# Designing a minibinder for VasD, step by step

The target is the type VI secretion system protein VasD from Cohaesibacter.

Target sequence: MRTRLMLLAAALLFALAGCNGPSATTVNISAAGSANMNGGAPVKLKVFYLKSAGNFASADFFALFNKGSETLGDNLLGTDDIQMVPGRTANKSRSLATEPTAVGIVAAFRDIGGAKFLAVRRISPGQENNLKVIVSGNSVSIR

Starting binder sequence: MSLSLAKLVAEINIEAEDGDPEAVAEAVLKLFEKDGKKYRVMVIPQEEKNGKKYFQVFVYEVKEQ

Modelled complex:
Amino acid sequence: MRTRLMLLAAALLFALAGCNGPSATTVNISAAGSANMNGGAPVKLKVFYLKSAGNFASADFFALFNKGSETLGDNLLGTDDIQMVPGRTANKSRSLATEPTAVGIVAAFRDIGGAKFLAVRRISPGQENNLKVIVSGNSVSIR
Amino acid sequence: MSLSLAKLVAEINIEAEDGDPEAVAEAVLKLFEKDGKKYRVMVIPQEEKNGKKYFQVFVYEVKEQ
Repeated sequence: MRTRLMLLAAALLFALAGCNGPSATTVNISAAGSANMNGGAPVKLKVFYLKSAGNFASADFFALFNKGSETLGDNLLGTDDIQMVPGRTANKSRSLATEPTAVGIVAAFRDIGGAKFLAVRRISPGQENNLKVIVSGNSVSIR
Repeated sequence: MSLSLAKLVAEINIEAEDGDPEAVAEAVLKLFEKDGKKYRVMVIPQEEKNGKKYFQVFVYEVKEQ
């Protein structure tokens, strides 16, 4: 009994030692696409994990989509792509050892004139963050 | 930047040995720039097949101001 307890305590200490760095930031995205999104066509979302929200919403759409790393520089901590299908929900989970404070999303709508193709939201670094993304018509938003 | 005047004028599928979205965008823009109009492009990487890269490119004519 005591020998097994010492082994369990040692195993727990090794597990904690392996996680002694900063707490990971987890971002869970549930992206719901309406049947009418993007004129009834699939759409790709680009997800950006950011040090700061500051310059994301003012950035050029084409630069973000085509050369996001160059455009965002050191502000960019990671990216994901989400392929959306009309009327379906897509899920993406990402864990980062860094400390992102915001998530930015760009939607590749076919008709971008007058579209709401950008959304950004602050998140809590070192914690689990759950984001609902809604894609409908030519609009993307984060809850 | 205002996108209210952006009009889709072409959809292009590109197969390449290498490259990235920025290089593809520059190449496609050079094909369109000769008519004196302003163009922008959106480059969507596709799944890689048989060691080749695939890109879907949307070309937009934009009007300034």

Every structure and effect on binding described here is a prediction model's guess, presumably a sensible one, and none has been measured.

## Step 1: I44N and Y60Q

What happens when the binder's Ile44, on strand 2, and Tyr60, on strand 3, both become polar amides?

Prediction: I44N with Y60Q is expected to hurt, so the starting design remains the parent, the best design so far on which each step builds. Neither version can be placed reliably on the target. Losing hydrophobic side chains that suit strands may be the cost, but the two effects cannot be separated.

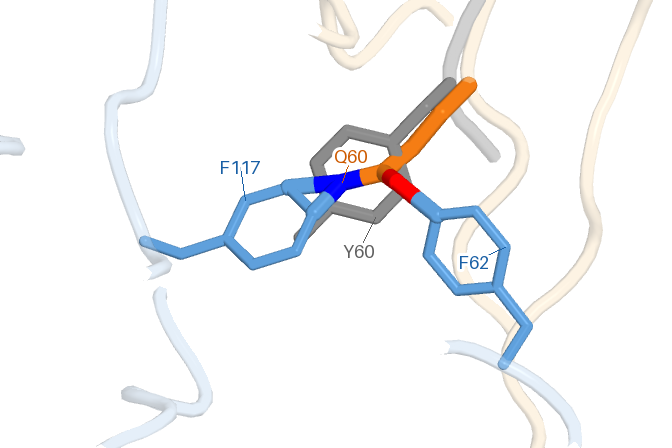
Y60Q near target Phe62 and Phe117, with the old binder laid onto the new pose, the old side chain gray, the new one orange and target residues blue. Only one of the repeated predictions is pictured each time, with dashes for its possible hydrogen bonds; the text counts only contacts that most of the models share.

## Step 2: L8E

How does the binder respond to a negative charge in place of Leu8, on strand 1?

Prediction: L8E is predicted to be damaging and is dropped. Glutamate is less hydrophobic than leucine and generally less at home in a strand, but both placements are too uncertain for contacts to explain the result.

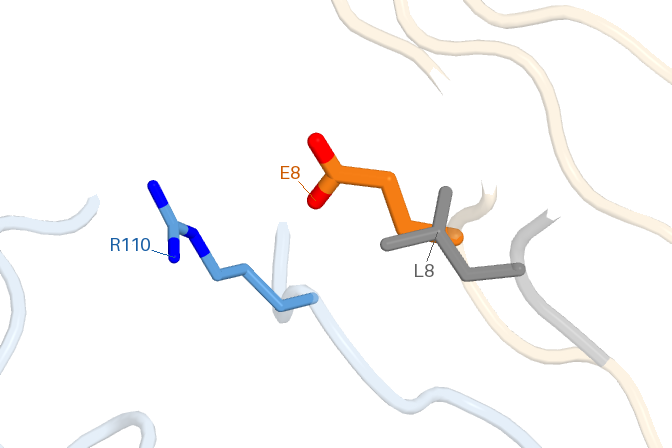
L8E beside target Arg110.

## Step 3: L3V

What does shortening Leu3 to valine do in the binder's opening loop?

Prediction: L3V is expected to make little difference, and Leu3 stays. The side chain remains hydrophobic, and the binder still lacks a well-defined position on the target.

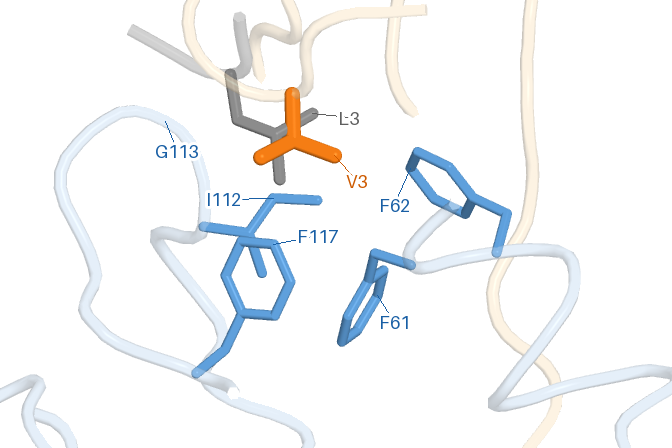
L3V with target Phe61, Phe62, Ile112 and Phe117.

## Step 4: P21L

What if Pro21, in the binder's helix, becomes leucine?

Prediction: P21L is predicted to be neutral and is not kept. Leucine frees the backbone from proline's ring and adds hydrophobic bulk, yet the docking remains unresolved.

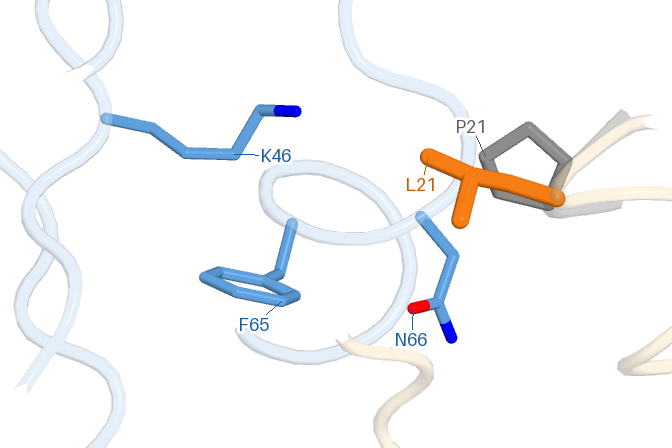
P21L near target Lys46, Phe65 and Asn66.

## Step 5: M1L

How does leucine compare with methionine at the binder's N terminus?

Prediction: No real change is expected from M1L, so the parent stands. The two side chains are similar in size and hydrophobicity, and neither yields a dependable picture of the complex.

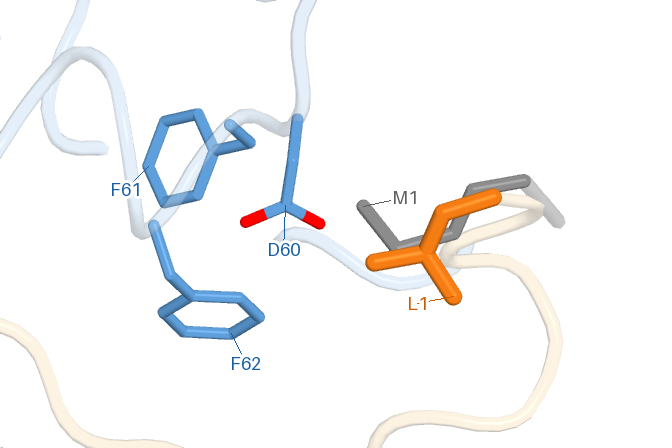
M1L alongside target Asp60, Phe61 and Phe62.

## Step 6: R40S and I44T

What follows when Arg40 and Ile44, on the binder's strand 2, both take small hydroxyl-bearing side chains?

Prediction: Together, R40S and I44T are expected to hurt, and both are discarded. One removes a positive charge and the other some hydrophobic surface. With the docking uncertain and two mutations made at once, neither can be singled out.

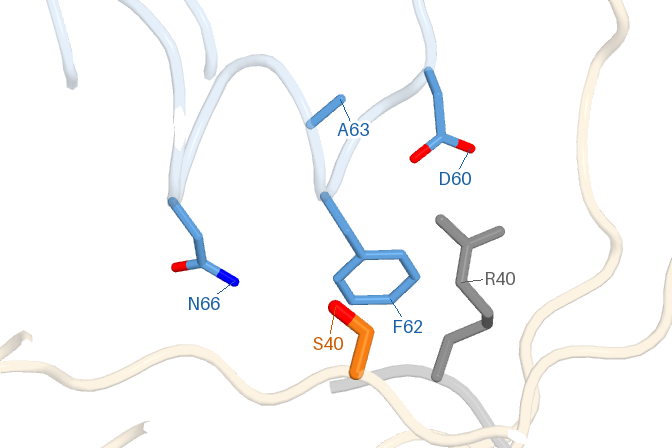
R40S with target Asp60, Phe62, Ala63 and Asn66.

## Step 7: F58Y

What does adding a hydroxyl to Phe58, on the binder's strand 3, do?

Prediction: F58Y is predicted to be advantageous and joins the parent. The binder now has a credible position on the target, with Tyr58 resting against target Arg110. A ring with a polar edge may suit this charged neighbor, although no hydrogen bond from the new hydroxyl appears.

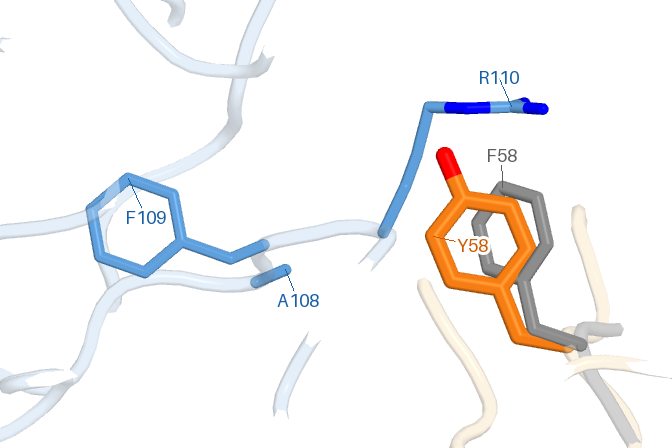
F58Y beside target Ala108, Phe109 and Arg110.

## Step 8: M42A

What comes of trimming Met42, on the binder's strand 2, to alanine?

Prediction: M42A is expected to help greatly and is carried forward. Met42 touches target Phe61, Phe62, Phe65 and Ala108, whereas Ala42 reaches only Phe65. Binder Tyr58 takes over from Ile44 in contacting target Ala108, and binder Tyr60 loses a hydrogen bond to the backbone of target Arg110.

A side chain that touches more is not necessarily a better fit. Methionine may crowd this aromatic patch, while a methyl group could let the surrounding sheet settle against it.

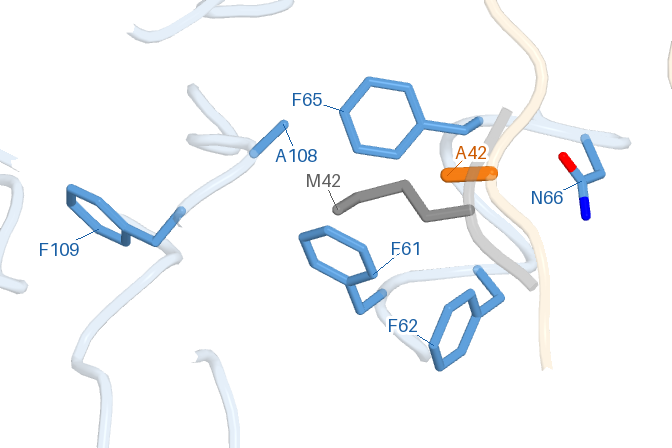
M42A facing target Phe61, Phe62, Phe65 and Ala108.

## Step 9: A6L and A42M

How does the binder fare with leucine replacing Ala6, on strand 1, and methionine back at position 42?

Prediction: A6L with A42M is predicted to be severely damaging, so both alanines stay. Ala6 lies against target Ile112 and shares a backbone hydrogen bond with it. Leu6 gives up both interactions and touches target Phe62, while Met42 spreads over target Phe61, Phe65, Ala108 and Ile112. Binder Tyr60 switches its hydrogen bond from the backbone of target Phe109 to that of Arg110.

Much of the arrangement from before step 8 returns, consistent with methionine being too bulky here. Leucine's own share of the damage is unknown.

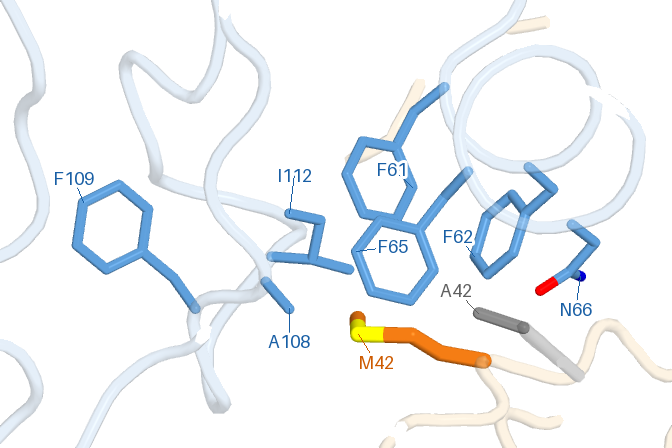
A42M among target Phe61, Phe65, Ala108 and Ile112.

## Step 10: L8F

What if Leu8, on the binder's strand 1, becomes aromatic?

Prediction: L8F is predicted to be tolerated, with no gain that would change the parent. Phe8 still leans on target Arg110 but loses Leu8's backbone hydrogen bond to it. A new backbone bond between binder Glu22 and target Asn66 may compensate. Against their respective parents, a hydrophobic replacement here fares better than glutamate.

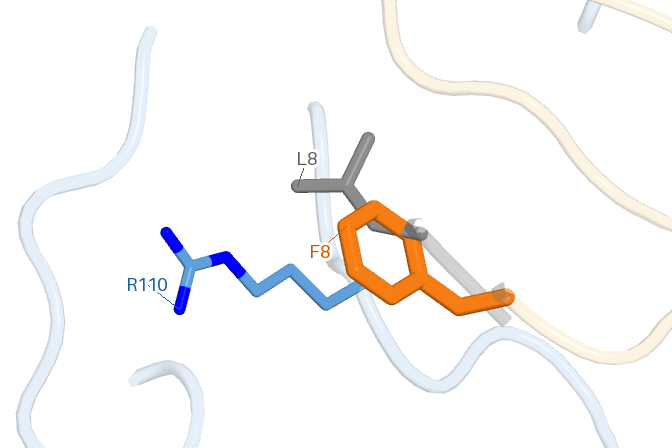
L8F next to target Arg110.

## Step 11: K7Y

What is the effect of exchanging Lys7, on the binder's strand 1, for tyrosine?

Prediction: K7Y is expected to hurt, and lysine is retained. Both side chains contact target Asp111, so the contacts alone do not explain the loss. Lysine's positive charge plausibly complements the aspartate even without a salt bridge.

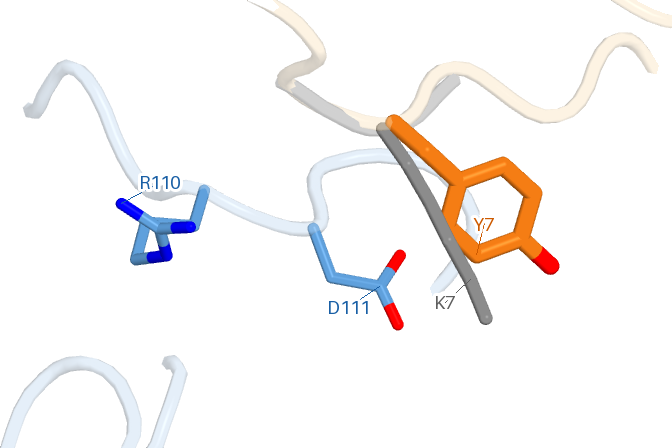
K7Y with target Arg110 and Asp111.

## Step 12: Y60E

How does glutamate compare with Tyr60 on the binder's strand 3?

Prediction: Y60E is predicted to be highly damaging and is rejected. Tyr60 nestles among target Phe61, Phe62 and Ile112 and hydrogen bonds to the backbone of target Phe109. With glutamate, the binder no longer docks convincingly. This hydrophobic site probably favors a ring over a polar or charged chain, which also fits step 1, although Y60Q is not tested alone.

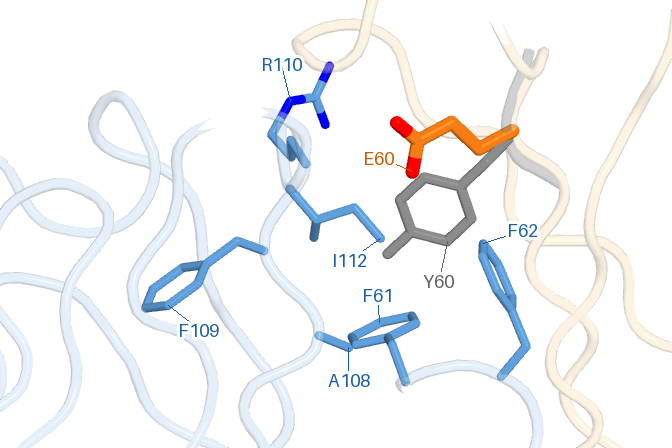
Y60E laid onto the parent's pose, with target Phe61, Phe62, Phe109 and Ile112.

## Step 13: E11D and P45D

What happens when aspartate replaces both Glu11, on the binder's strand 1, and Pro45, on strand 2?

Prediction: E11D and P45D together are expected to help, and both enter the parent. Neither original residue keeps a consistent hold on the target. Asp11 now forms a salt bridge with target Arg110, and the backbone of Asp45 hydrogen bonds to target Lys44. Short acidic side chains seem suited to these basic neighbors, and removing proline may let the strand adjust. Either mutation, or both, could supply the benefit.

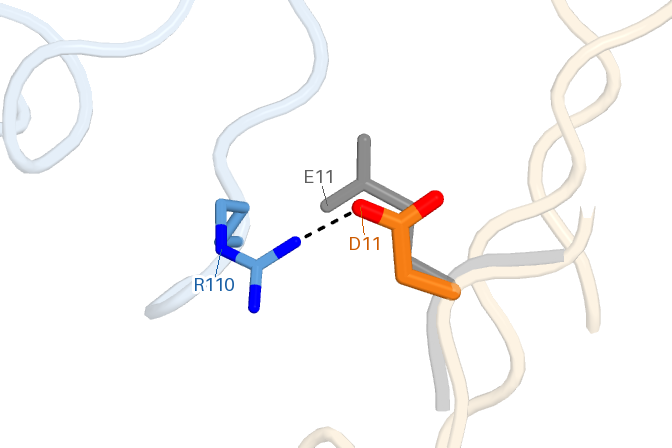
E11D beside target Arg110, with the old binder laid onto the new pose.

## Step 14: L3A

What does cutting the binder's loop residue Leu3 down to alanine do?

Prediction: Little change is expected from L3A, which is not adopted. Ala3 keeps contact with target Ile112 and Phe117 but not Phe61 or Phe62. Binder Ala6 picks up target Phe62, while binder Arg40 loses its salt bridge to target Asp60. Neither that bridge nor leucine's bulk appears indispensable.

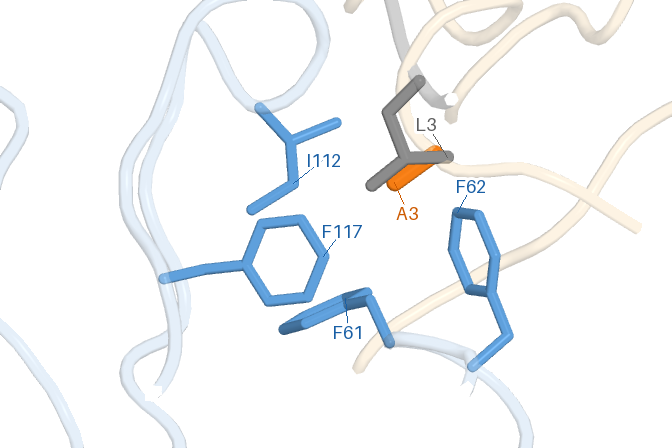
L3A near target Phe61, Phe62, Ile112 and Phe117.

## Step 15: R40F

What if phenylalanine takes the place of Arg40 on the binder's strand 2?

Prediction: R40F is expected to hurt badly, so arginine stays. Phe40 preserves the contact with target Phe62 but cannot form the salt bridge with target Asp60. The binder shifts, and its Leu3 leaves target Phe61, Phe62 and Ile112. New hydrogen bonds to target Lys44 and Pro42 do not make up the difference.

Step 14 loses the same bridge at little cost, so the wider rearrangement, or the loss of the charge itself, may matter more.

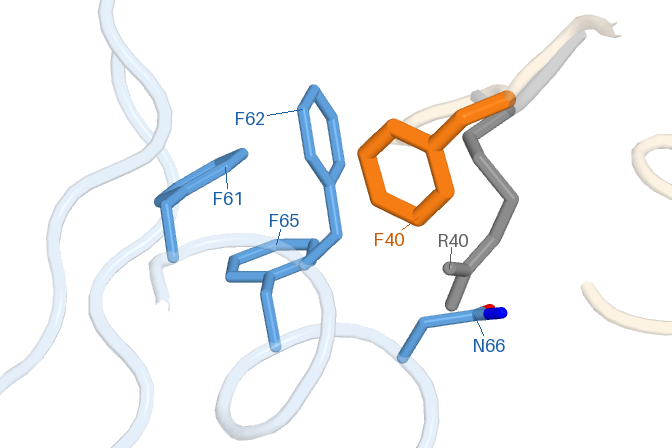
R40F with target Phe61, Phe62, Phe65 and Asn66, the old binder overlaid on the new pose.

## Step 16: S4D

How does the binder take to aspartate in place of Ser4, on strand 1?

Prediction: S4D is predicted to be roughly neutral, and the parent is unchanged. Ser4 shares a backbone hydrogen bond with target Gly113, whereas Asp4 only grazes target Gly113 and Gly114. This bond near the strand's end seems to contribute little.

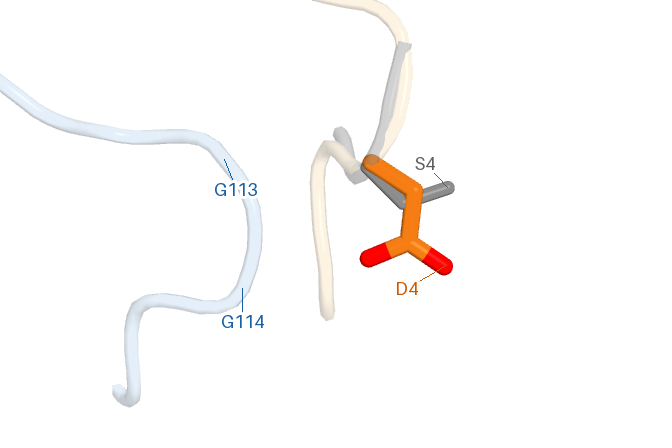
S4D alongside target Gly113 and Gly114.

## Step 17: L29K

What results from turning Leu29, in the binder's helix, into lysine?

Prediction: L29K is predicted to be strongly advantageous and is kept. Neither residue makes lasting contact with the target, so the effect appears indirect. Binder Ala6 gains packing against target Ile112 and backbone hydrogen bonds with Ile112 and Gly113, while binder Leu3 releases target Phe61, Phe62 and Ile112. Lysine might alter how the helix supports strand 1, but the contacts do not reveal the cause.

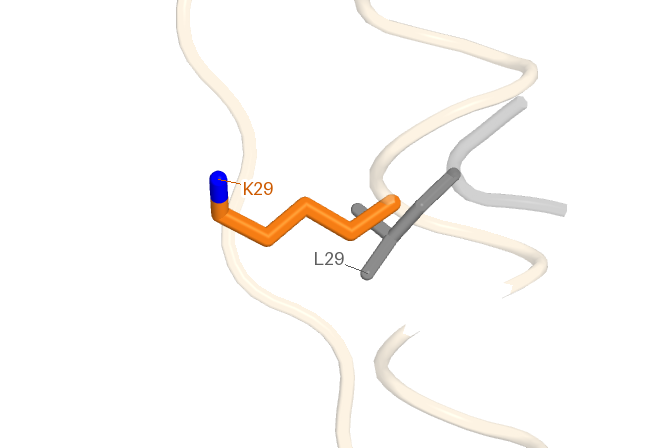
L29K, with no target residue near enough to draw.

## The resulting design

The best design overall carries E11D, L29K, M42A, P45D and F58Y. It is predicted to be far better than the start, with a confidently modelled interface.

Final binder sequence: MSLSLAKLVADINIEAEDGDPEAVAEAVKKLFEKDGKKYRVAVIDQEEKNGKKYFQVYVYEVKEQ

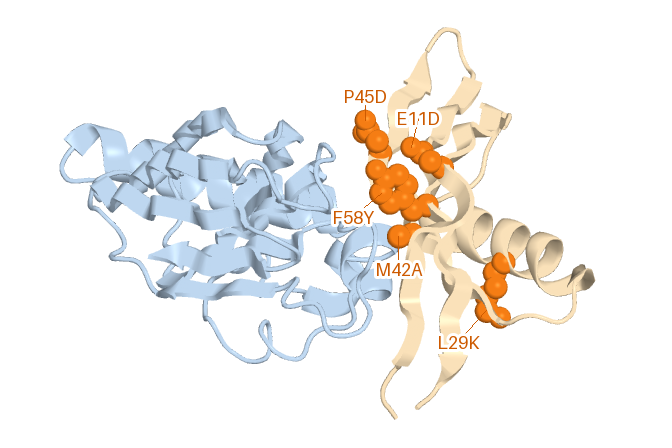
The whole final complex, with the target pale blue, the binder pale orange and side chains that differ from the start as orange spheres.

## What VasD wants from a binder

The predictions favor a mix of large and small side chains against the target's hydrophobic patch. Binder Tyr60 meets target Phe61, Phe62 and Ile112 and hydrogen bonds to the backbone of target Phe109. A small alanine at binder position 42 fits against target Phe62 and Phe65, with binder Ile44 also covering Phe65. At binder position 58, beside target Ala108, tyrosine is preferred to phenylalanine.

Backbone hydrogen bonds flank this patch. Binder Ala6 pairs with target Ile112 and Gly113, and binder Leu8, where phenylalanine is also tolerated, pairs with target Arg110. On strand 2, binder Val41 and Val43 bond to target Asn66, and binder Ile44 to target Lys44.

Around these, the predictions favor complementary charges: binder Lys7 by target Asp111, binder Arg40 by target Asp60, binder Glu22 by target Lys67 and binder Asp45 by target Lys44. Those two binder acids also lie near like charges, target Glu70 and Asp81 respectively. The salt bridge from binder Asp11 does not persist in the final model, and Lys29 is favored without steadily touching the target.

On the binder, the predictions argue against methionine at 42, glutamate at 8 or 60, and aromatic replacements for Lys7 or Arg40. The mutations tried at positions 1, 3, 4 and 21 are expected to matter little.